The target was a universal stress protein from Enterobacterales.

Target sequence: MYNKILVPIDITEKSLAHLVMAHIQYLAEYEKAHIHFLAIIPTVPFYTTMGFGFAEKADSEQENVTKQLAEIIKEFNIPNDKYSAQVLMGTPRDEILRVAEEISADLIVIGSRRPGMSTYFLGSTASMVIQNSKISVLTVR

Starting antibody Fv, numbered sequentially along each chain: VH: QVQLVQSGAEVKKPGASVKVSCKAFGYIISEYFTHWVRQAPGQGLEWVGWIAPDSIIYNYAQKFQGRVTMTRDTSISTAYMELSRLRSDDTAVYYCARYSSETGAFDIWGQGTMVTVSS VL: DIQMTQSPSSVSASVGDRVTIACRASESFNDYLNWYQQRPGKAPQLLIYAVSSLHSGVPSRFSGSGSGTDFTLTINSLQPEDFATYYCQQENYVTFTFGGGTKLEIK

Folding the sequences together gives this model.
């Protein structure tokens, strides 16, 4: 069965994390499944403009991103020894694929939206990951 | 007295790994981000990455992705940085540093650990 | 990533002089521009945070200023212990970047 599962998180679209929550909770209950959460901060101008909101409360951006990711992960209600979490800056598709290889993931689990419903990432990151992944990808709608 | 005390110098061959420790005194290590910064001989400071207070969330500089791992053992107030597949240009002094949200800066630094990578 | 450019790369000065060190970021960001002092053979030490705030125990002869992409560290009336290398540093979202350093030497 799956032993190491990569779960990409868009901290600006918490609804995507909620789509996969029940699936990840189920997979983590099997003692051998380890969940690696990955939050990617895109380097595109849109996120640079929105970074203003992250710093509004005088917290650093690393603190703001970390707090938001931690809040999302807490909702998964997974024991601390069953998950890890990483923050990166980069292109979501490229970093998801690279991290999947780096950690030897055997499954990527992504919440998916219909193409064209969001202006972020020039379409769905899920669609791009499916097209280019060397490992199994589970998309949840 | 608040301080960070690092493990001693290391000499390694190319392809090996090194794990540097950083023990905190006078503060609760799990209340702060811990950063790692390196400095090659005669060169400037280069940020390597950070691990969050919860010891779970981390971020690494792009050039170290896939080769560096940062961890923390709160029971002994110690942070760790492990760098694998070493090469000669990894020769540097490696510092741990505490990030303080009150200053937005690295307000406490370890004394540094020299890592030499040579054939 | 944000590039941090420091100038000059080195400067020679005498005790009592006033020295100004510049730091330029490739992009404008937030107020987390910091300065560190590193004496030979020692770890860096925090000098100035948030552009202009002196860290505890730092003498008032040090001052920081700037905004946007251009920042300055000024040392009034240099003392013998001030001969060191100075680094600026900025947080860019979740990453951190140092300037290349400015070595301050005795003339």
């Amino acid at each position: 069965m799956y032993n190491k599962i990569l779960v990409p998180i868009d901290i600006t679209e918490k609804s995507l994390a909620h789509l996969v929550m029940a699936h990840i909770q189920y997979l983590a209950e099997y003692e051998k499944a380890h969940i690696h959460f990955l939050a990617i901060i895109p380097t595109v101008p849109f996120y640079t403009t929105m970074g203003f909101g992250f710093a509004e409360k005088a917290d650093s951006e690393q603190e703001n991103v970390t707090k938001q990711l931690a809040e999302i992960i807490k909702e998964f209600n997974i024991p601390n020894d069953k998950y890890s979490a990483q923050v990166l800056m980069g292109t979501p598709r490229d970093e998801i694929l690279r991290v999947a290889e780096e950690i030897s993931a055997d499954l990527i689990v992504i919440g998916s939206r219909r193409p064209g419903m969001s202006t972020y990432f020039l379409g769905s990151t899920a669609s791009m990951v499916i097209q280019n992944s060397k490992i199994s990808v589970l998309t949840v709608r | 007295q608040v301080q960070l005390v690092q493990s001693g110098a290391e000499v390694k061959k190319p392809g090996a790994s090194v794990k540097v420790s950083c023990k905190a005194f006078g503060y609760i290590i799990s209340e702060y981000f811990t950063h790692w910064v390196r400095q090659a001989p005669g060169q400037g400071l280069e940020w390597v990455g950070w691990i969050a207070p919860d010891s779970i969330i981390y971020n690494y500089a792009q050039k170290f992705q896939g080769r560096v791992t940062m961890t923390r053992d709160t029971s002994i107030s110690t942070a760790y940085m492990e760098l694998s597949r070493l090469r000669s240009d990894d020769t540097a002094v490696y510092y741990c540093a505490r990030y303080s949200s009150e200053t937005g800066a690295f307000d406490i630094w370890g004394q540094g650990t020299m890592v030499t990578v040579s054939s | 990533d944000i590039q941090m450019t420091q100038s000059p790369s080195s400067v020679s000065a005498s005790v009592g002089d006033r020295v100004t060190i510049a730091c330029r970021a490739s992009e404008s960001f937030n107020d987390y521009l910091n300065w560190y002092q590193q004496r030979p053979g020692k770890a860096p030490q925090l000098l100035i945070y948030a552009v202009s705030s002196l860290h505890s125990g730092v003498p008032s002869r040090f001052s920081g200023s700037g905004s946007g992409t251009d920042f300055t560290l000024t040392i009034n009336s240099l003392q013998p212990e001030d001969f060191a290398t100075y680094y600026c540093q900025q947080e860019n979202y979740v990453t951190f970047t140092f300037g290349g350093g400015t070595k301050l030497e005795i003339k």

All structures and binding effects described here were computed, and would need experiments to confirm them.

## Mutant 1

The first swaps were VL F29Y + N92F. VL Phe29 had rested against target Glu61, while VL Asn92 had grazed target Met89. Introducing the pair improved predicted binding, and this mutant became the reference. Both new rings only brushed those same partners, so the contacts did not explain the gain.

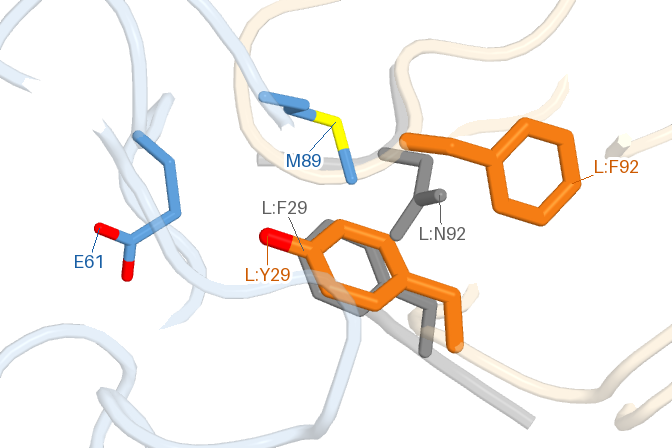
VL F29Y + N92F near target Glu61 and Met89, with old side chains gray, new ones orange and target residues blue. The close-ups each come from a single predicted structure, whose polar contacts are dashed; some don't hold up in repeat predictions, and the text doesn't count them.

## Mutant 2

VH I56V + VL E91Q shortened an isoleucine touching target Tyr83 and neutralized a glutamate hydrogen-bonded to target Ser60 and the Glu61 and Gln62 backbone. Relative to the reference, predicted binding was equivalent, and neither swap was kept. Valine still reached Tyr83, while glutamine retained only the Ser60 bond, suggesting that the backbone bonds were dispensable.

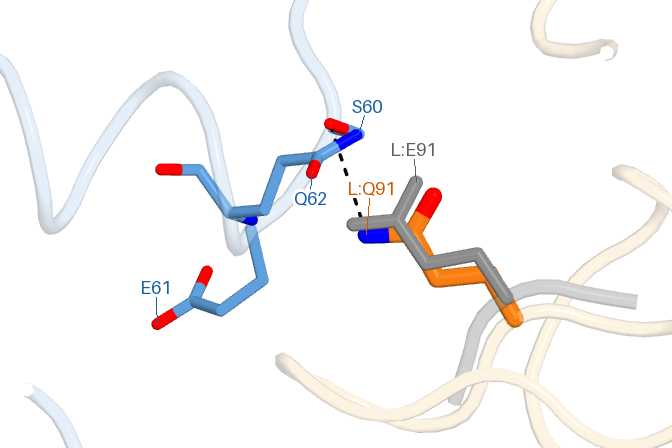
VL E91Q beside target Ser60, Glu61 and Gln62.

## Mutant 3

VH I57A + VL Y93S trimmed an isoleucine lying against target Thr66, Leu69 and Ala70, and a tyrosine against target Met89. The mutant was dropped, with far worse predicted binding. No reliable complex emerged. Lost nonpolar surface was a plausible cause, at either position or both.

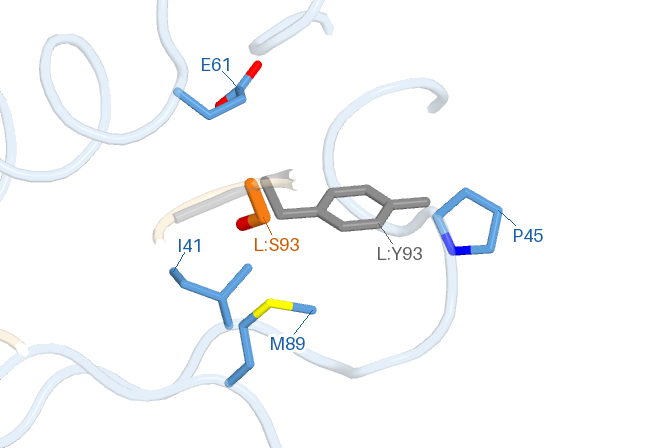
VL Y93S overlaid on the reference pose, near target Ile41, Pro45, Glu61 and Met89.

## Mutant 4

In VH G104H + VL Y32L, the glycine had lacked a steady partner, while the tyrosine had touched target Ala58 and hydrogen-bonded to its backbone. Making these swaps improved computed binding and gave a new reference. Leucine kept the Ala58 packing without the bond, and histidine skimmed target Ala58, Ser60 and Glu63. It may have filled spare room, though neither swap was tested alone.

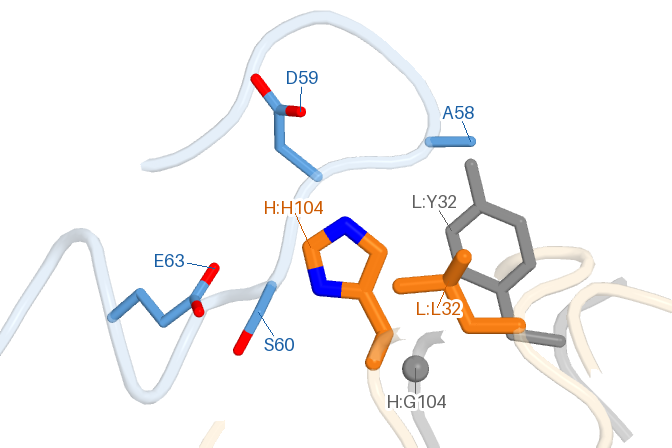
VH G104H + VL Y32L around target Ala58, Asp59, Ser60 and Glu63.

## Mutant 5

VH I57Q + VL Y93I replaced an isoleucine contacting target Thr66, Leu69, Ala70 and Ala85, and a tyrosine contacting target Tyr47 and Met89. Against the reference, this was a far poorer predicted binder and was discarded. Its placement was uncertain, but a polar amide probably suited the largely nonpolar patch badly, and losing the ring may also have mattered.

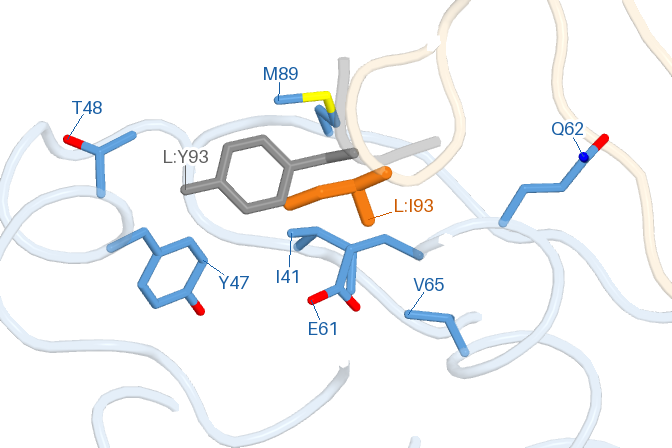
VL Y93I overlaid on the reference pose, near target residues including Tyr47 and Met89.

## Mutant 6

VH S55G removed a side chain that had just reached target Thr66. Predicted to bind better, the mutant was kept as the reference. Glycine made no steady contact, but VH Ile56 gained target Asn80 and VL Tyr93 gained target Ile41, while VH Ile57 lost target Ala85. Glycine allows backbone angles unfavorable to other residues, so it may have let CDR-H2 settle more comfortably.

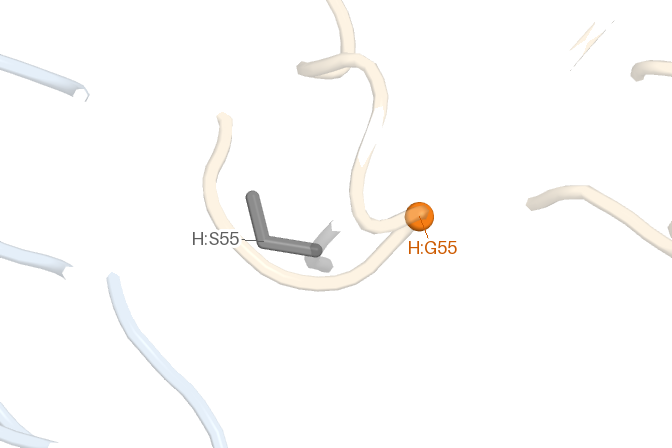
VH S55G, with the previous binder overlaid on the new pose.

## Mutant 7

VL L32S + V94Y changed a leucine skirting target Ala58 to Ser60 and a valine nestled among target Ile41, Val65, Val87 and Met89. The swaps brought a steep decline in predicted binding and were rejected. Serine had no steady partner, and tyrosine reached target Glu61 but lost Val87 and Met89. Its ring was probably too large for the valine's niche.

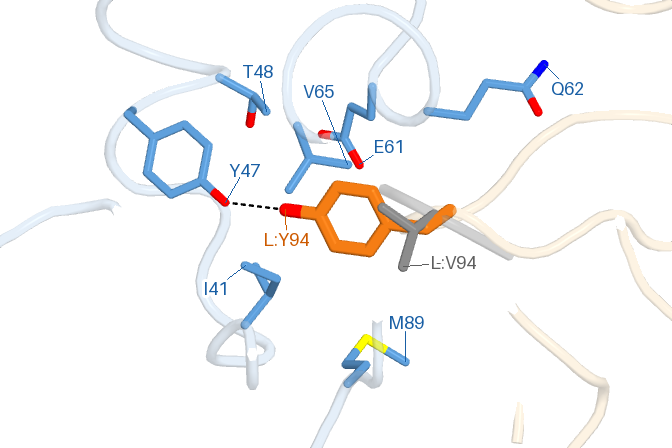
VL V94Y among target residues including Ile41, Glu61, Val65 and Met89.

## Mutant 8

VH I57M + VL Y93D altered the isoleucine on target Thr66, Leu69 and Ala70, and a tyrosine now touching target Ile41, Thr48, Phe52, Glu61 and Met89. Compared with the reference, which stayed, it was a poorer predicted binder. Methionine preserved the isoleucine's contacts, whereas aspartate packed only against Met89 and lay near the like-charged Glu61. Lost packing and repulsion were likely contributors.

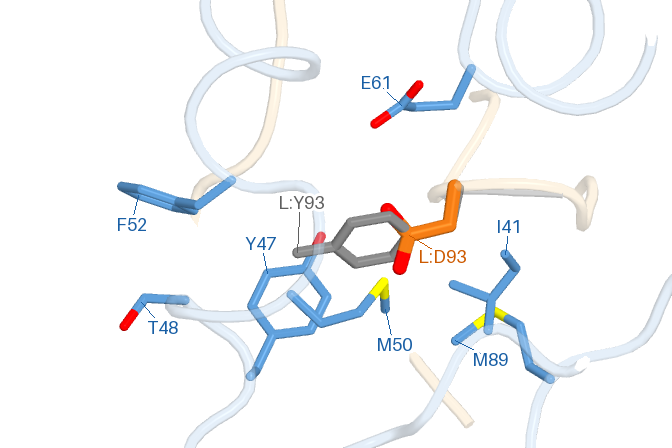
VL Y93D among target residues including Phe52, Glu61 and Met89.

## Mutant 9

VH H35T + VL F92V replaced a histidine hydrogen-bonded to target Gln62 and a phenylalanine against target Met89. With no predicted gain or loss, the mutant was set aside. Threonine lost the bond and valine only grazed Met89. New hydrogen bonds, from VH Trp50 to target Gln62 and from VH Tyr99 and Ser101 to target Glu63, may have compensated.

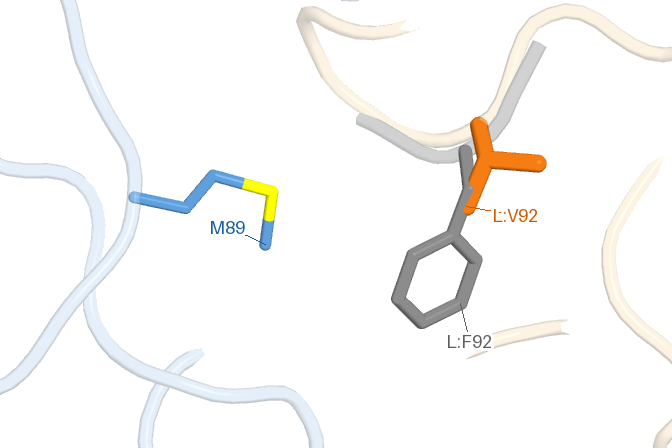
VL F92V beside target Met89.

## Mutant 10

VH F33S + I57H removed a ring covering target Gln62, Glu63 and Thr66, and the isoleucine on target Thr66, Leu69 and Ala70. Introducing them sharply reduced computed binding, so neither was kept. No dependable structure resulted, but both swaps plausibly stripped hydrophobic cover from the same target helix.

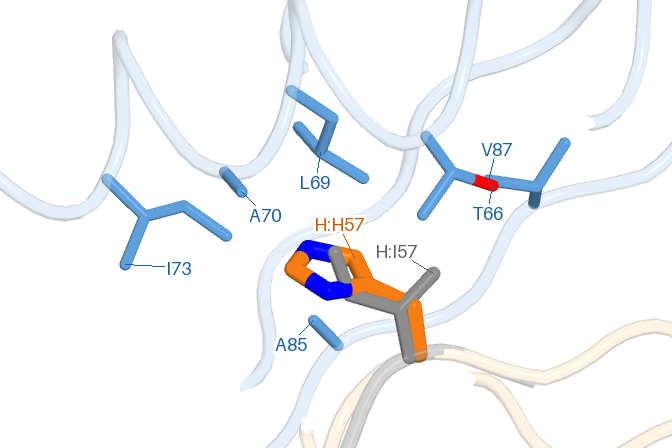
VH I57H overlaid on the reference pose, near target residues including Thr66, Leu69 and Ala70.

## Mutant 11

VL V94R changed only the valine among target Ile41, Val65, Val87 and Met89. Relative to the reference, it made a far poorer predicted binder and was rejected. Arginine formed a salt bridge with target Glu61 and bonded to the Ile41 backbone, yet lost Val87 and Met89, as tyrosine had. Added polar contacts apparently could not replace a compact hydrophobic fit.

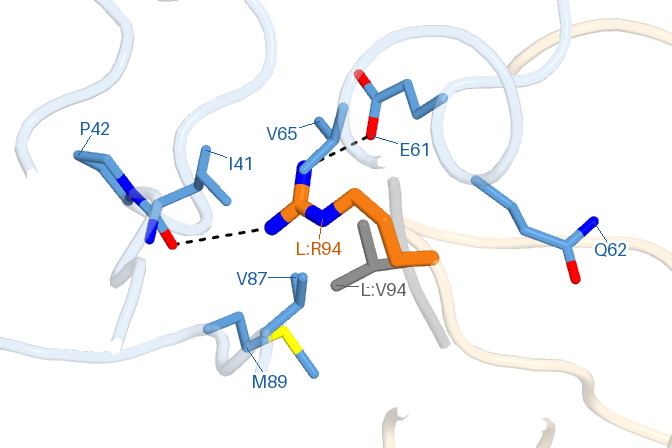
VL V94R among target residues including Ile41, Glu61, Val87 and Met89.

## Mutant 12

VH Y99R replaced a tyrosine that hydrogen-bonded to target Ser60 and leaned on target Glu63. The mutant neither gained nor lost predicted affinity and was not kept. Arginine retained the Ser60 bond, added one to target Gln62 and formed a salt bridge with Glu63. The cost of pulling water from charged groups may have offset these additions.

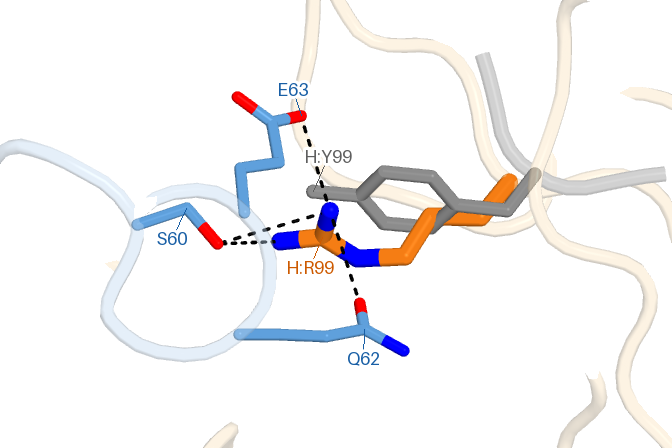
VH Y99R beside target Ser60, Gln62 and Glu63.

## Mutant 13

VH W50N + I57F exchanged a tryptophan touching target Gln62 and Val87, and the isoleucine on target Thr66, Leu69 and Ala70. A large fall in predicted binding followed, and the reference stood. Asparagine bonded to Gln62 but lost Val87, while phenylalanine added target Ile73 and Ala85. Its bulk may have displaced neighbors, since VH Phe33, VH His35 and VL Glu91 each lost a contact.

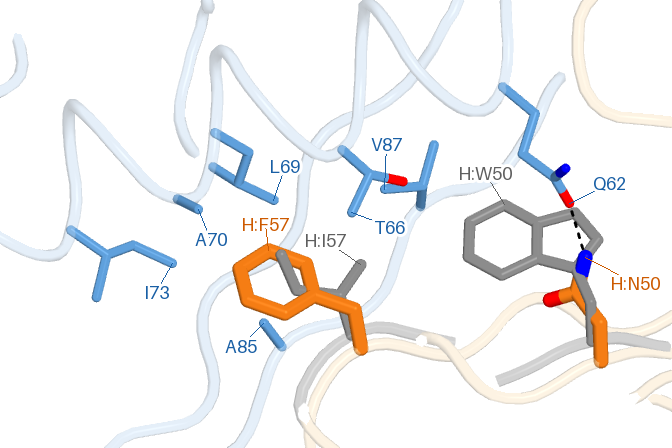
VH W50N + I57F near target residues including Gln62, Leu69, Ile73 and Val87.

## Mutant 14

VH W50L shrank the tryptophan against target Gln62 and Val87 on its own. Predicted binding matched that of the reference, which stayed. Leucine kept only Gln62, whose hydrogen bond passed from VH His35 to VH Asn59. The large ring therefore seemed unnecessary.

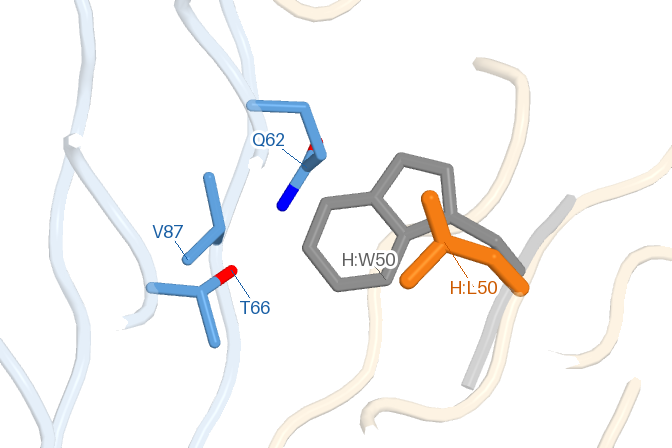
VH W50L beside target Gln62, Thr66 and Val87.

## Mutant 15

VH I56K + VL N30S replaced an isoleucine against target Asn80 and Tyr83, and an asparagine brushing target Asp59. The mutant showed no real change in computed binding and was set aside. Lysine kept both partners and bonded to their backbones, while serine had none. VL Glu91 lost its bonds to the target backbone, perhaps cancelling any benefit.

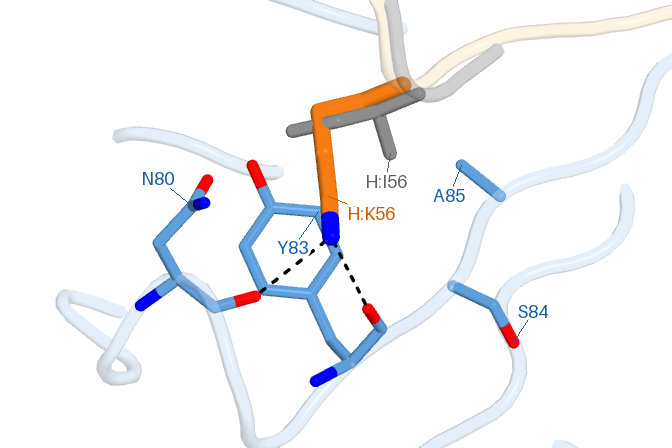
VH I56K beside target Asn80, Tyr83, Ser84 and Ala85.

## Mutant 16

VH F33H + I57N changed the ring over target Gln62, Glu63 and Thr66, and the isoleucine on target Thr66, Leu69 and Ala70. Together they greatly weakened predicted binding and were discarded. The binder could not be placed reliably, and polar groups were again a likely mismatch for this helix face.

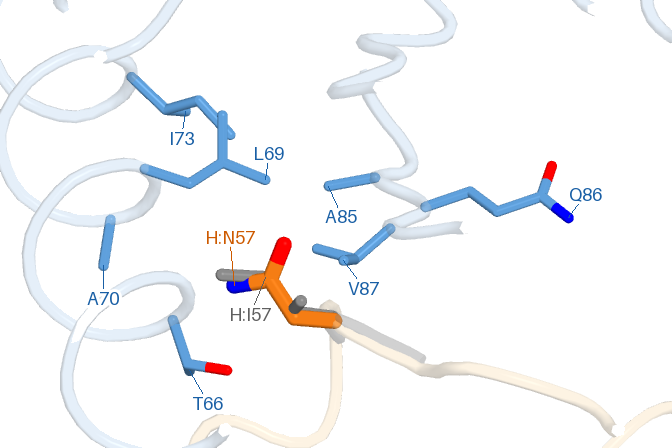
VH I57N overlaid on the reference pose, near target residues including Thr66, Leu69 and Ala70.

## Mutant 17

VH F33Y + W50T altered that same phenylalanine on target Gln62, Glu63 and Thr66, and the tryptophan on target Gln62 and Val87. The result was predicted to bind about as well as the reference and was not kept. Tyrosine preserved all three contacts, while threonine only brushed Gln62. Keeping a ring at VH 33, along with new bonds to target Glu63, may have sustained the interface.

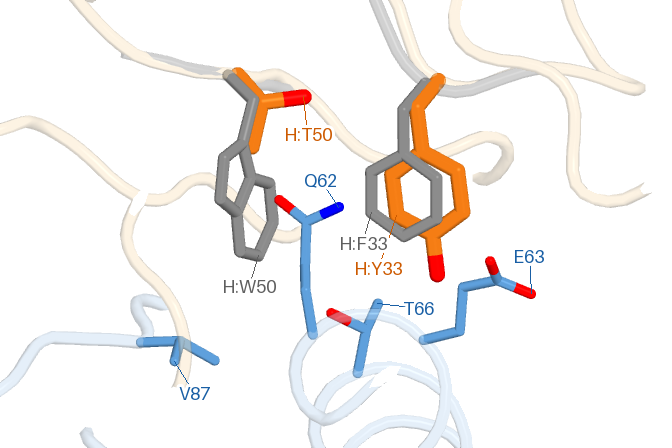
VH F33Y + W50T beside target Gln62, Glu63, Thr66 and Val87.

## The final design

Mutant 6 was best overall, carrying VH S55G + G104H and VL F29Y + Y32L + N92F. It was predicted to bind far better than the start, with a confidently modelled interface.

Final sequence: VH: QVQLVQSGAEVKKPGASVKVSCKAFGYIISEYFTHWVRQAPGQGLEWVGWIAPDGIIYNYAQKFQGRVTMTRDTSISTAYMELSRLRSDDTAVYYCARYSSETHAFDIWGQGTMVTVSS VL: DIQMTQSPSSVSASVGDRVTIACRASESYNDLLNWYQQRPGKAPQLLIYAVSSLHSGVPSRFSGSGSGTDFTLTINSLQPEDFATYYCQQEFYVTFTFGGGTKLEIK

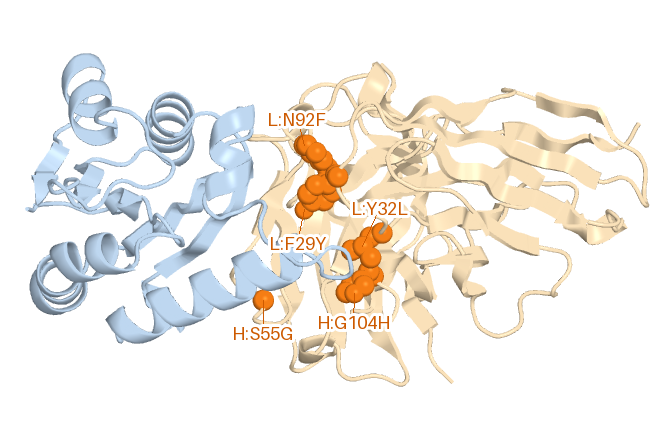
The final complex, with the target pale blue, the binder pale orange and side chains differing from the start as orange spheres.

The predictions favored a compact hydrophobic residue at VL 94, among target Ile41, Val65, Val87 and Met89. They also favored isoleucine at VH 57 and aromatic rings at VH 33 and VL 93, although that evidence came entirely from paired swaps. Glycine was preferred to serine at VH 55, while VL Tyr29 with Phe92, and VH His104 with VL Leu32, helped as pairs. VH Tyr58 made backbone hydrogen bonds with target Ala85 and Val87 but was never varied.

VH 35, 50, 56 and 99 and VL 91 each tolerated at least one alternative, and extra hydrogen bonds or salt bridges did not reliably help. The predictions argued against bulk or positive charge at VL 94, tiny, polar or aromatic residues at VH 57, and an acidic residue at VL 93 beside target Glu61.